# Design review: a minibinder for HypA

The target is the hydrogenase maturation factor HypA from Vibrio sp. vnigr-6D03.

Target sequence: MHEMSICESIVQTLDQQAQQQSFSRVKTVCLEIGQLASVEIDALTFCFDVVANDTIAHGAELVIERVAGSAWCEPCQRTVALEARYSPCQYCGSFGLLLTGGDEMRIKEVEVN

Starting binder: RRLPFDNDGDGALYDEAFEEMDEFFNSFLRYALRRIRRLKRDGRDDDDLERAYDALRRFVESFRRLRREFFRLRRD

A model of the two together, with the target as the first chain:
Amino acid sequence: MHEMSICESIVQTLDQQAQQQSFSRVKTVCLEIGQLASVEIDALTFCFDVVANDTIAHGAELVIERVAGSAWCEPCQRTVALEARYSPCQYCGSFGLLLTGGDEMRIKEVEVN
Amino acid sequence: RRLPFDNDGDGALYDEAFEEMDEFFNSFLRYALRRIRRLKRDGRDDDDLERAYDALRRFVESFRRLRREFFRLRRD
């Protein structure tokens, strides 16, 4: 994921939703960003301030909620925590786990007028 | 009022990019922010740091314009 592209997508989505849900100002944008998503939060926040400047989200607070990494381990038949995308299972050492969480990139909610 | 977004629909963020150009830009942005933070740790004056952040903001704005032009030219 690229921080600039993400910020462009945010403001496009907010513009679309403003027409559907009848709001004209965004005060807060709450994002879910997985810990396994390749996004630097400082860079994302900096870009958002710039990209939002001429939109209904001008001056909006960007709130980041991190989502812990998790994956299904087939040999263990359980979901295990995952600190890095390609790490082996901490219990059996298997690779190629099926991600079940931690790669999220989405708007969770917004605060509007 | 708070407006929740759907996990499977309207909350999803899309990454359609000029992969190589955006990778270069984001790598530079990350480097520049780390460099400014290092200058802050080294005791640089707050006014100097703000001037550096302002210059970086203008750089981001310029890249955004260039990116829009490349999207326009690709579609033409």

All structures and binding effects described here are computed predictions, not measurements.

## Leu13Met, Glu19Asp and Arg37Glu

In the starting binder, Leu13 packs against target Ser9, Ile10 and Met105 to Ile107, with a backbone hydrogen bond to Met105. Binder Glu19 grazes target His2, and Arg37 forms a salt bridge with target Asp42. Incorporating these mutations is predicted to leave affinity about the same. Met13 only brushes target Ser9, Asp19 still grazes His2, and Glu37 has no stable partner. The contacts do not explain why these losses are tolerated. The starting binder remains the parent, the best design so far, on which each mutant is built.

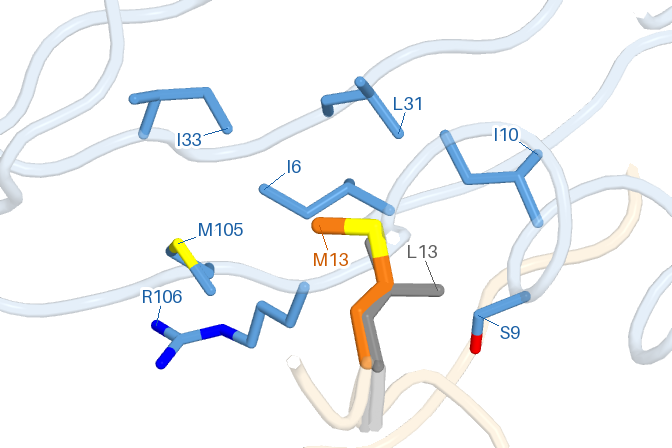
Leu13Met near target Ile10, Met105 and Arg106, with the old side chain gray, the new one orange and target residues blue. Only one of the repeated predictions is pictured each time, with dashes for its possible hydrogen bonds; the text counts only contacts that most of the models share.

## Asp10Glu, Leu29Ile and Leu33Ala

Binder Asp10 rests on target Gln17, while both leucines, in the first helix, cover target Ala43 and Phe46. This combination is a large predicted loss for binding and is dropped. No reliable pose emerges. Reshaping one leucine and truncating the other may uncover the hydrophobic patch, but no single mutation can be blamed.

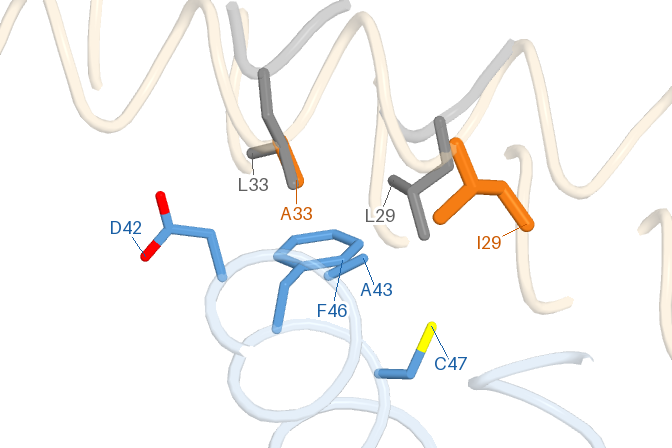
Leu29Ile and Leu33Ala beside target Ala43 and Phe46.

## Arg2Leu, Arg30Glu and Tyr53Met

Binder Arg2 forms salt bridges with target Glu109 and Glu111, as does Arg30 with target Glu3 and Glu40. Tyr53 skims target Phe46. For this mutant the predicted binding verdict is unfavorable, so the parent stays. Leu2 and Met53 pack against target Glu111 and Phe46 respectively, but the salt bridges are gone and Glu30 sits near target Glu3. These acidic surfaces probably prefer positive partners.

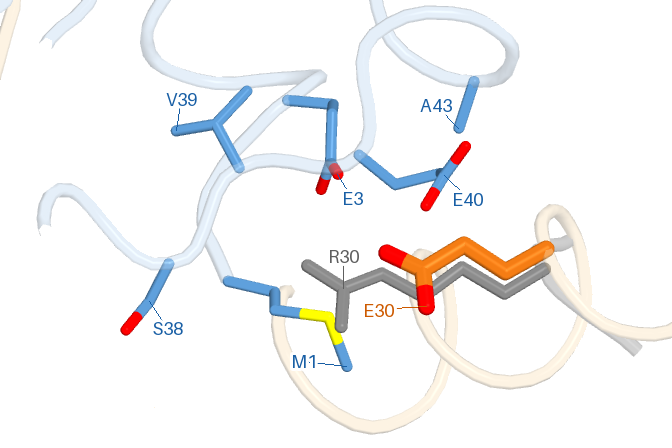
Arg30Glu near target Glu3 and Glu40.

## Leu13Met

Here the loop leucine lying between target Ile10 and Met105 to Ile107 changes alone. Incorporating Leu13Met is not expected to alter affinity appreciably, and it is not kept. Met13 makes no lasting contact, and binder Gly11 loses its backbone bond to target Ile107. A new salt bridge from binder Arg67 to target Glu8 may partly compensate.

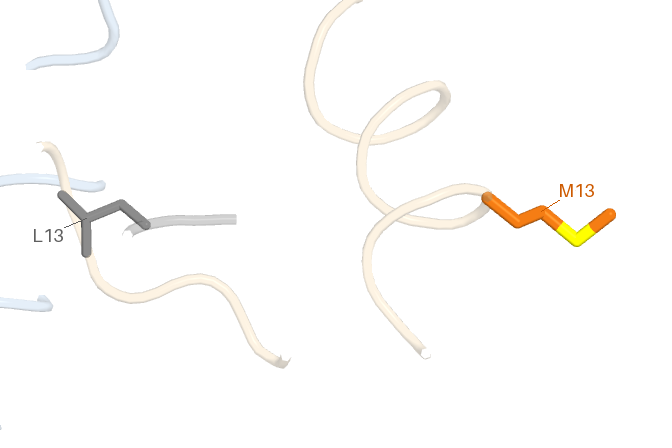
Leu13Met, with the old binder overlaid on the new pose and no target residue close enough to draw.

## Glu19Asp

Binder Glu19 lies in the loop, in marginal contact with target His2. Glu19Asp is a predicted gain for binding, and this mutant becomes the parent. Asp19 itself holds no steady contact. Elsewhere, binder Asp6 and Asn26 gain hydrogen bonds to target Arg106 and Met1, and Tyr53 packs against target Phe46, although some other packing is lost. The benefit is probably indirect, with the shorter side chain letting the loop settle differently.

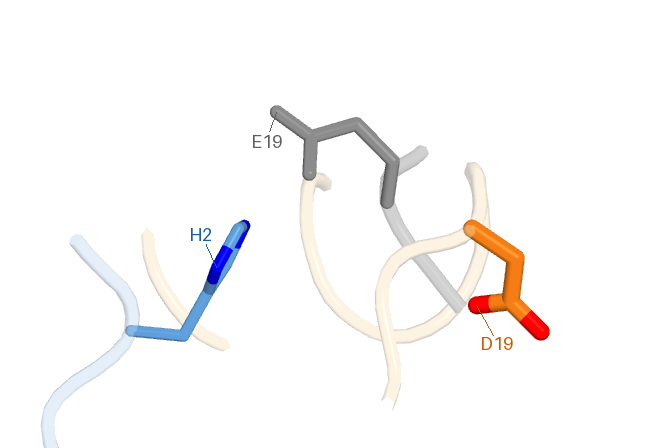
Glu19Asp next to target His2.

## Phe5Asn, Tyr14Phe and Asp15Glu

Binder Phe5 packs against target Gln17 and the Ile107 to Val110 strand, bonding through its backbone to Arg106 and Lys108. The Tyr14 backbone bonds to target Ser9, and Asp15 to target His2 and Ser5. Taken together, the predicted verdict is strongly unfavorable, and the mutant is discarded. None of the new residues holds a contact, and binder Arg1 and Leu3 lose touch with target Gln21. Removing the aromatic anchor or lengthening the well-placed aspartate could each dislodge the loop.

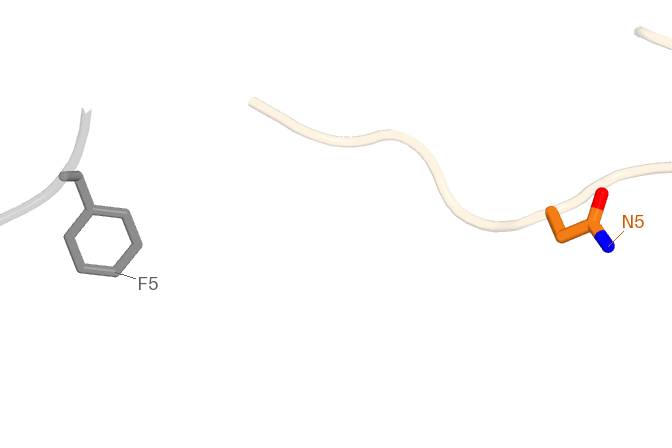
Phe5Asn, with the old binder overlaid on the new pose and no target residue within drawing range.

## Leu13Phe, Leu33Trp and Arg37Val

Binder Leu13 fits among target Ile6, Ile10 and Met105 to Ile107, Leu33 covers target Ala43 and Phe46, and Arg37 pairs with target Asp42. Incorporating this set is predicted to reduce affinity sharply, so the parent stands. The complex cannot be modelled with confidence. The larger rings may crowd sites suited to leucine, and valine cannot form a salt bridge.

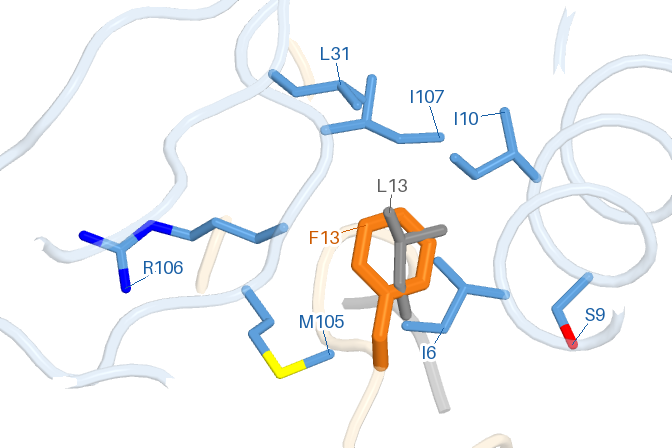
Leu13Phe among target Ile6, Ile10, Met105 and Ile107.

## Leu13Tyr

This mutation replaces only the leucine seated between the target's first helix and its Met105 to Ile107 strand. Leu13Tyr is a modelled loss for binding and is not adopted. Tyr13 merely brushes target Ser5 and Ser9, and the backbones of binder Phe5 and Asp6 lose their bonds to target Arg106. Methionine also left this site without a predicted penalty, so the trouble may be accommodating a rigid, bulky ring.

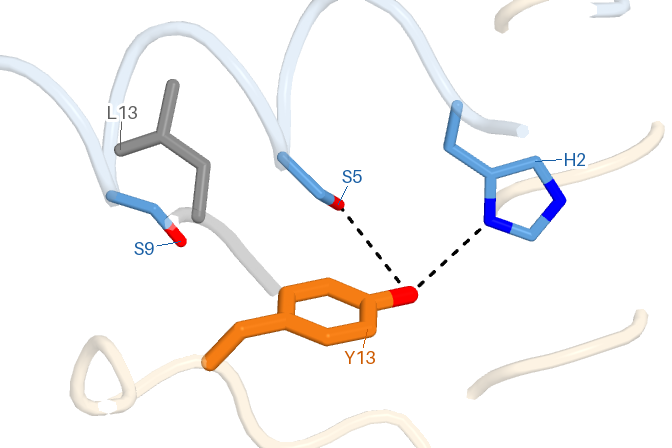
Leu13Tyr near target His2, Ser5 and Ser9, with the old binder overlaid on the new pose.

## Tyr14Glu

Binder Tyr14 reaches target Ser9 through a backbone hydrogen bond. Looking at Tyr14Glu, the predicted verdict is neutral, and tyrosine stays. Glu14 makes the same bond, which suggests that the side chain matters little here.

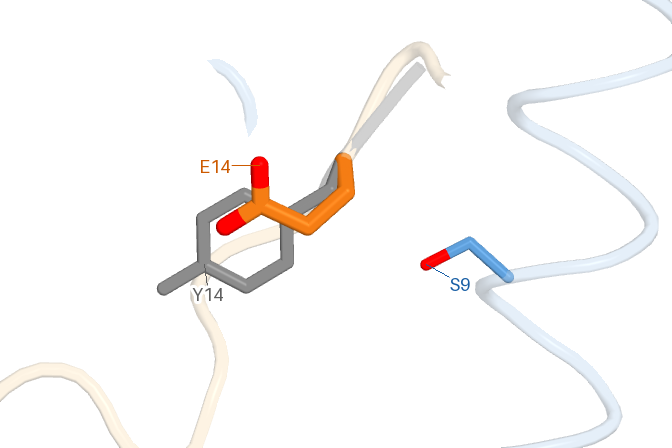
Tyr14Glu beside target Ser9.

## Asn7His, Phe25Leu and Arg67Lys

Binder Asn7 hydrogen-bonds to target Arg106, Phe25 packs against target Met4, and Arg67 grazes target Met4 and Ser5. Incorporating these mutations is expected to reduce affinity, and they are set aside. His7 has no stable partner, Leu25 still meets target Met4, and Lys67 skims target Glu8. Binder Asp15 and Glu16 also lose their bonds to target Ser5, so a disturbed polar network is a plausible cause.

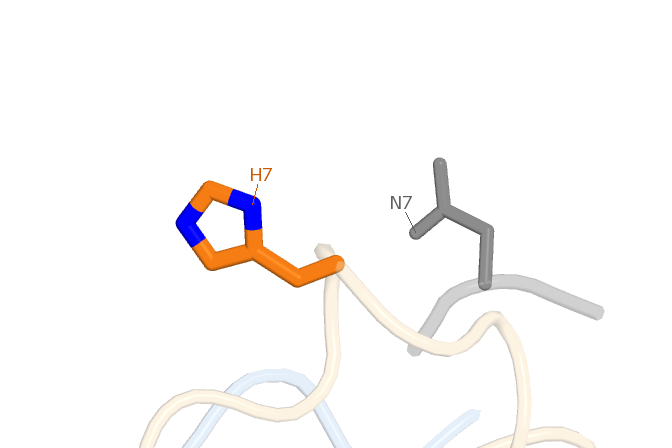
Asn7His, with the old binder overlaid on the new pose and no target residue near enough to show.

## Arg1Met, Phe5Met and Leu29Trp

Binder Arg1 bonds to the backbone of target Gln21, Ser22 and Val112. Phe5 lies along target Ile107 to Val110, and Leu29 touches target Phe46 and Cys47. This mutant is a large predicted loss for binding and goes no further. Binder Met1 keeps only its Val112 contacts, Met5 no longer reaches target Val110, and Trp29 leaves target Phe46 for Glu3 and Ala43 while retaining Cys47. Poorer hydrophobic fit at positions 5 and 29 may be responsible.

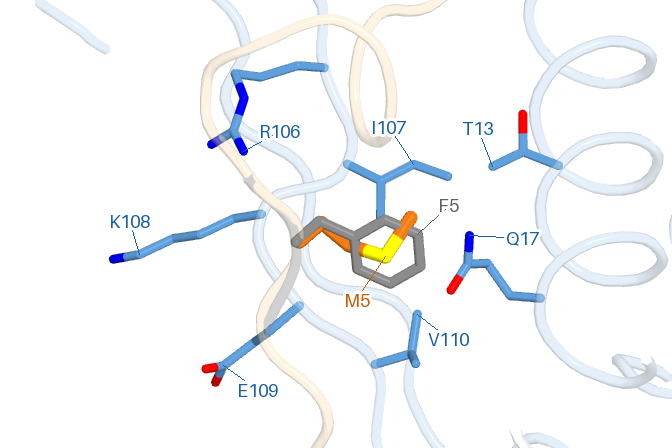
Phe5Met against target Gln17 and Arg106 to Val110.

## Asn26Ser

Binder Asn26, in the first helix, hydrogen-bonds to target Met1 and Glu3 and rests on His2. For Asn26Ser the computed binding verdict is favorable, making this mutant the parent. Ser26 keeps the backbone and side-chain bonds to target Glu3. Binder Asp22, Phe25 and Leu29 gain packing against target His2, Cys47 and Ala43 respectively, while salt bridges to target Glu40 and Asp49 are lost. The smaller polar residue probably lets the helix seat more snugly.

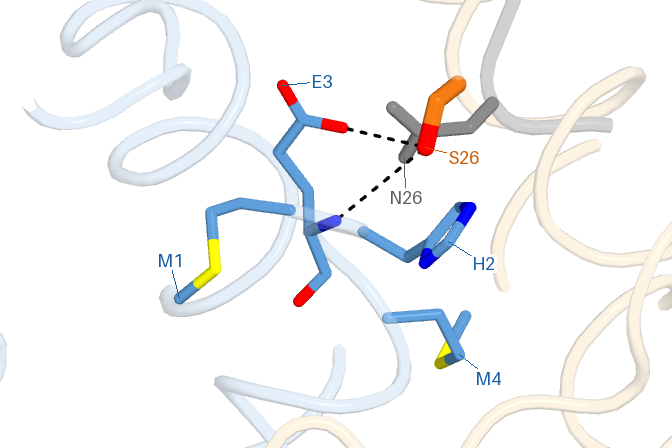
Asn26Ser beside target Met1 to Met4.

## Arg57Lys

Binder Arg57, in the second helix, lies across target Phe46 and Val50. Incorporating Arg57Lys is predicted to make little difference to affinity, so arginine remains. Lys57 retains Val50, but both it and binder Tyr53 lose packing with Phe46. These contacts appear dispensable, perhaps because other binder residues cover that ring.

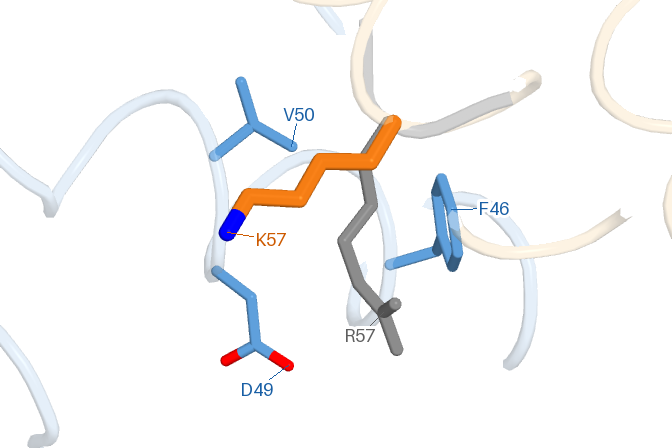
Arg57Lys near target Phe46, Asp49 and Val50.

## Tyr14Phe

Binder Tyr14 again offers its backbone bond to target Ser9. Tyr14Phe is binding-neutral in the prediction and is not carried forward. The bond survives, as it did with glutamate. The earlier loss with this mutation therefore more likely came from Phe5Asn, Asp15Glu or both.

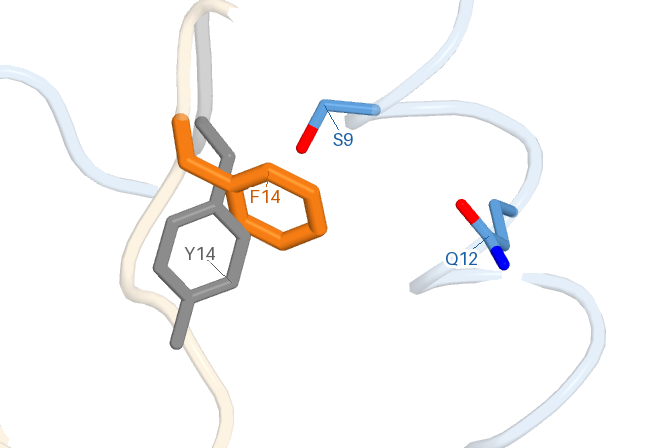
Tyr14Phe near target Ser9 and Gln12.

## Gly11Glu, Phe25Ile and Leu56Asn

Binder Gly11 pairs with the backbone of target Ile107, Phe25 spans target Met4 and Cys47, and Leu56 packs against target Phe46. The predicted verdict on this set is strongly unfavorable, and the parent is retained. Glu11 loses the backbone bond, Ile25 reaches only Met4, and Asn56 puts a polar amide against Phe46. Each could contribute, and the loop may need a conformation that glycine adopts most easily.

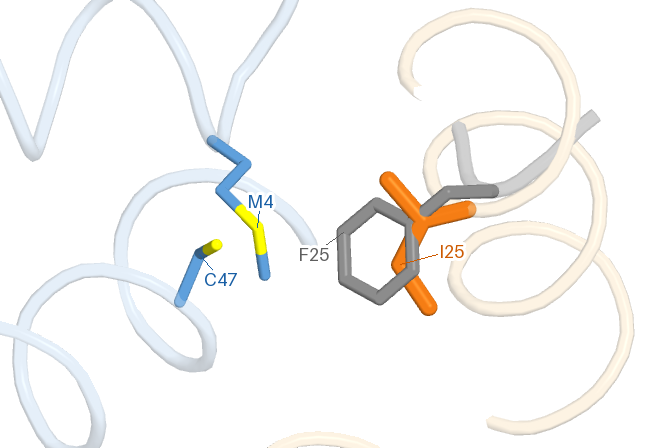
Phe25Ile beside target Met4 and Cys47.

## Arg1Asn, Arg57Lys and Phe63Tyr

Binder Arg1 contacts target Gln21, Ser22 and Val112, Arg57 covers target Phe46 and Val50, and Phe63 meets target Met4. Incorporating these mutations is expected to leave affinity essentially unchanged, and none is kept. Asn1 retains the backbone bond to Val112, Lys57 still touches Val50, and Tyr63 still packs against Met4. Those preserved contacts are apparently sufficient.

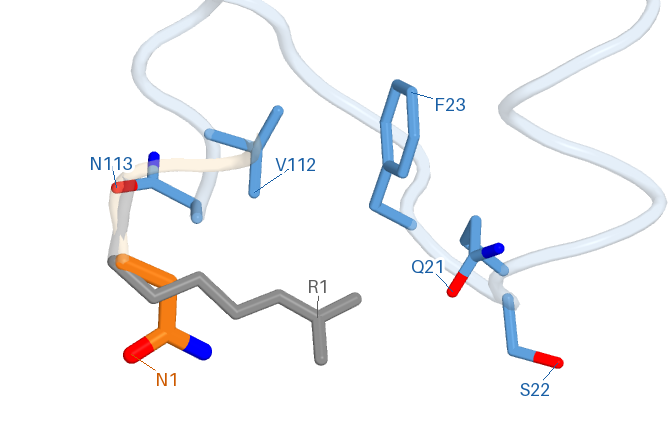
Arg1Asn near target Gln21, Ser22 and Val112.

## Arg1Met

Binder Arg1 begins the strand that pairs with target Val112 and also bonds to target Gln21 and Ser22. Arg1Met is predicted to be binding-neutral, leaving the parent in place. The methionine keeps the backbone bond and packing at Val112, while binder Arg2 gains a salt bridge to target Glu111. This points to Phe5Met or Leu29Trp in the earlier triple mutant, although that had a different parent.

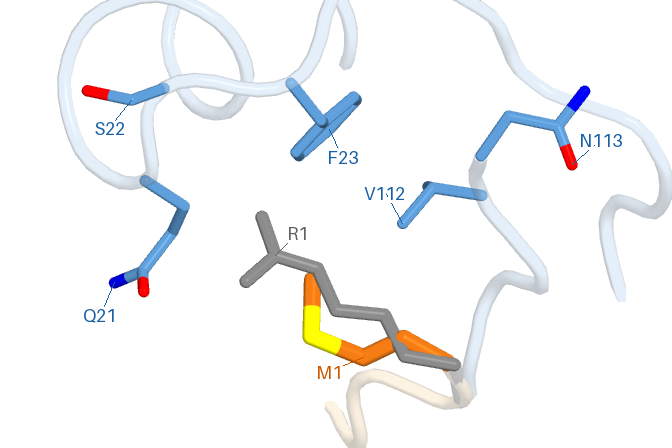
Arg1Met near target Gln21, Ser22 and Val112.

## Leu3Ala

Binder Leu3 packs against target Gln21, Phe23 and Val110 and pairs with the Val110 backbone. Looking at Leu3Ala, the computed verdict is neutral, and leucine stays. Ala3 keeps only the backbone bond, while binder Arg68 gains a salt bridge to target Glu8. As at position 1, strand pairing seems to matter more than the side chain.

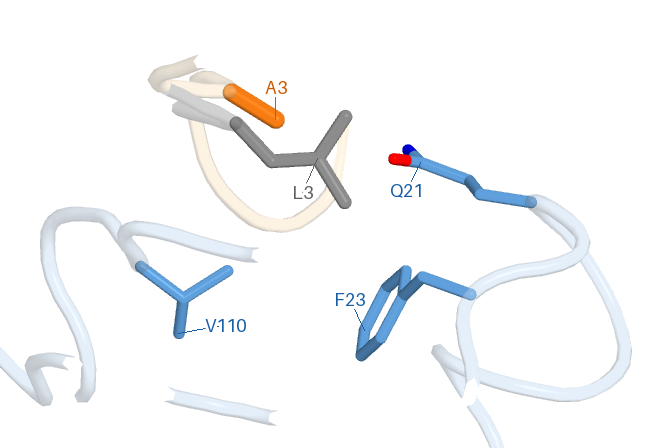
Leu3Ala facing target Gln21, Phe23 and Val110.

## Asn7Ser, Tyr53Lys and Glu61Leu

In this parent, binder Asn7 grazes target Arg106, Tyr53 packs against target Phe46, and Glu61 rests on target Val50. Incorporating these mutations is predicted to boost affinity, and all are kept. Each new residue only skims the same partner, while binder Val60 gains packing against target Cys47. The second helix may sit better, but the contacts give no clear explanation and no mutation can take individual credit.

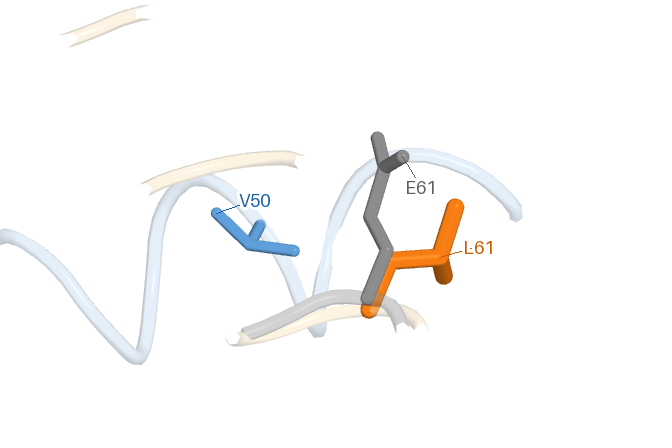
Glu61Leu beside target Val50.

## What HypA wants from a binder

The best design carries Asn7Ser, Glu19Asp, Asn26Ser, Tyr53Lys and Glu61Leu. Its modelled interface is confident, and it is predicted to bind far better than the starting binder.

Final binder: RRLPFDSDGDGALYDEAFDEMDEFFSSFLRYALRRIRRLKRDGRDDDDLERAKDALRRFVLSFRRLRREFFRLRRD

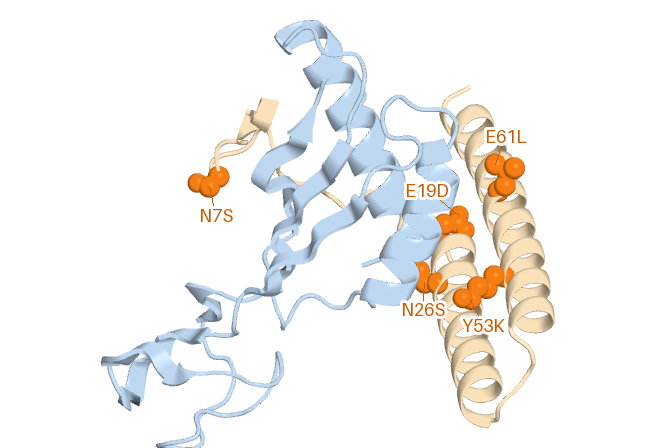
The final complex, with the target pale blue, the binder pale orange and side chains that differ from the start as orange spheres.

The predictions favor backbone pairing along target Met105 to Val112, supplied by binder positions 1, 3, 5, 11 and 13. Side chains at 1, 3 and 14 can vary. Phe5, Gly11 and Asp15, which bonds to target His2 and Ser5, look worth preserving, although each changed only alongside other residues. Position 13 is best left aliphatic rather than aromatic.

On the helices, the models favor hydrophobic cover for target Met4, Ala43, Phe46, Cys47 and Val50, from binder Phe25, Leu29, Leu33, Leu56, Val60 and Phe63. They also favor a small polar residue at 26 to bond with target Glu3, and the shorter acid at 19. Binder Arg2, Arg30, Arg37 and Arg64 complement the surrounding acidic residues, though Arg37 appears replaceable.

The main things to avoid, judging mostly from combined mutations, are large changes in size or polarity at 29, 33 and 56, and a negative charge at 30 facing target Glu3.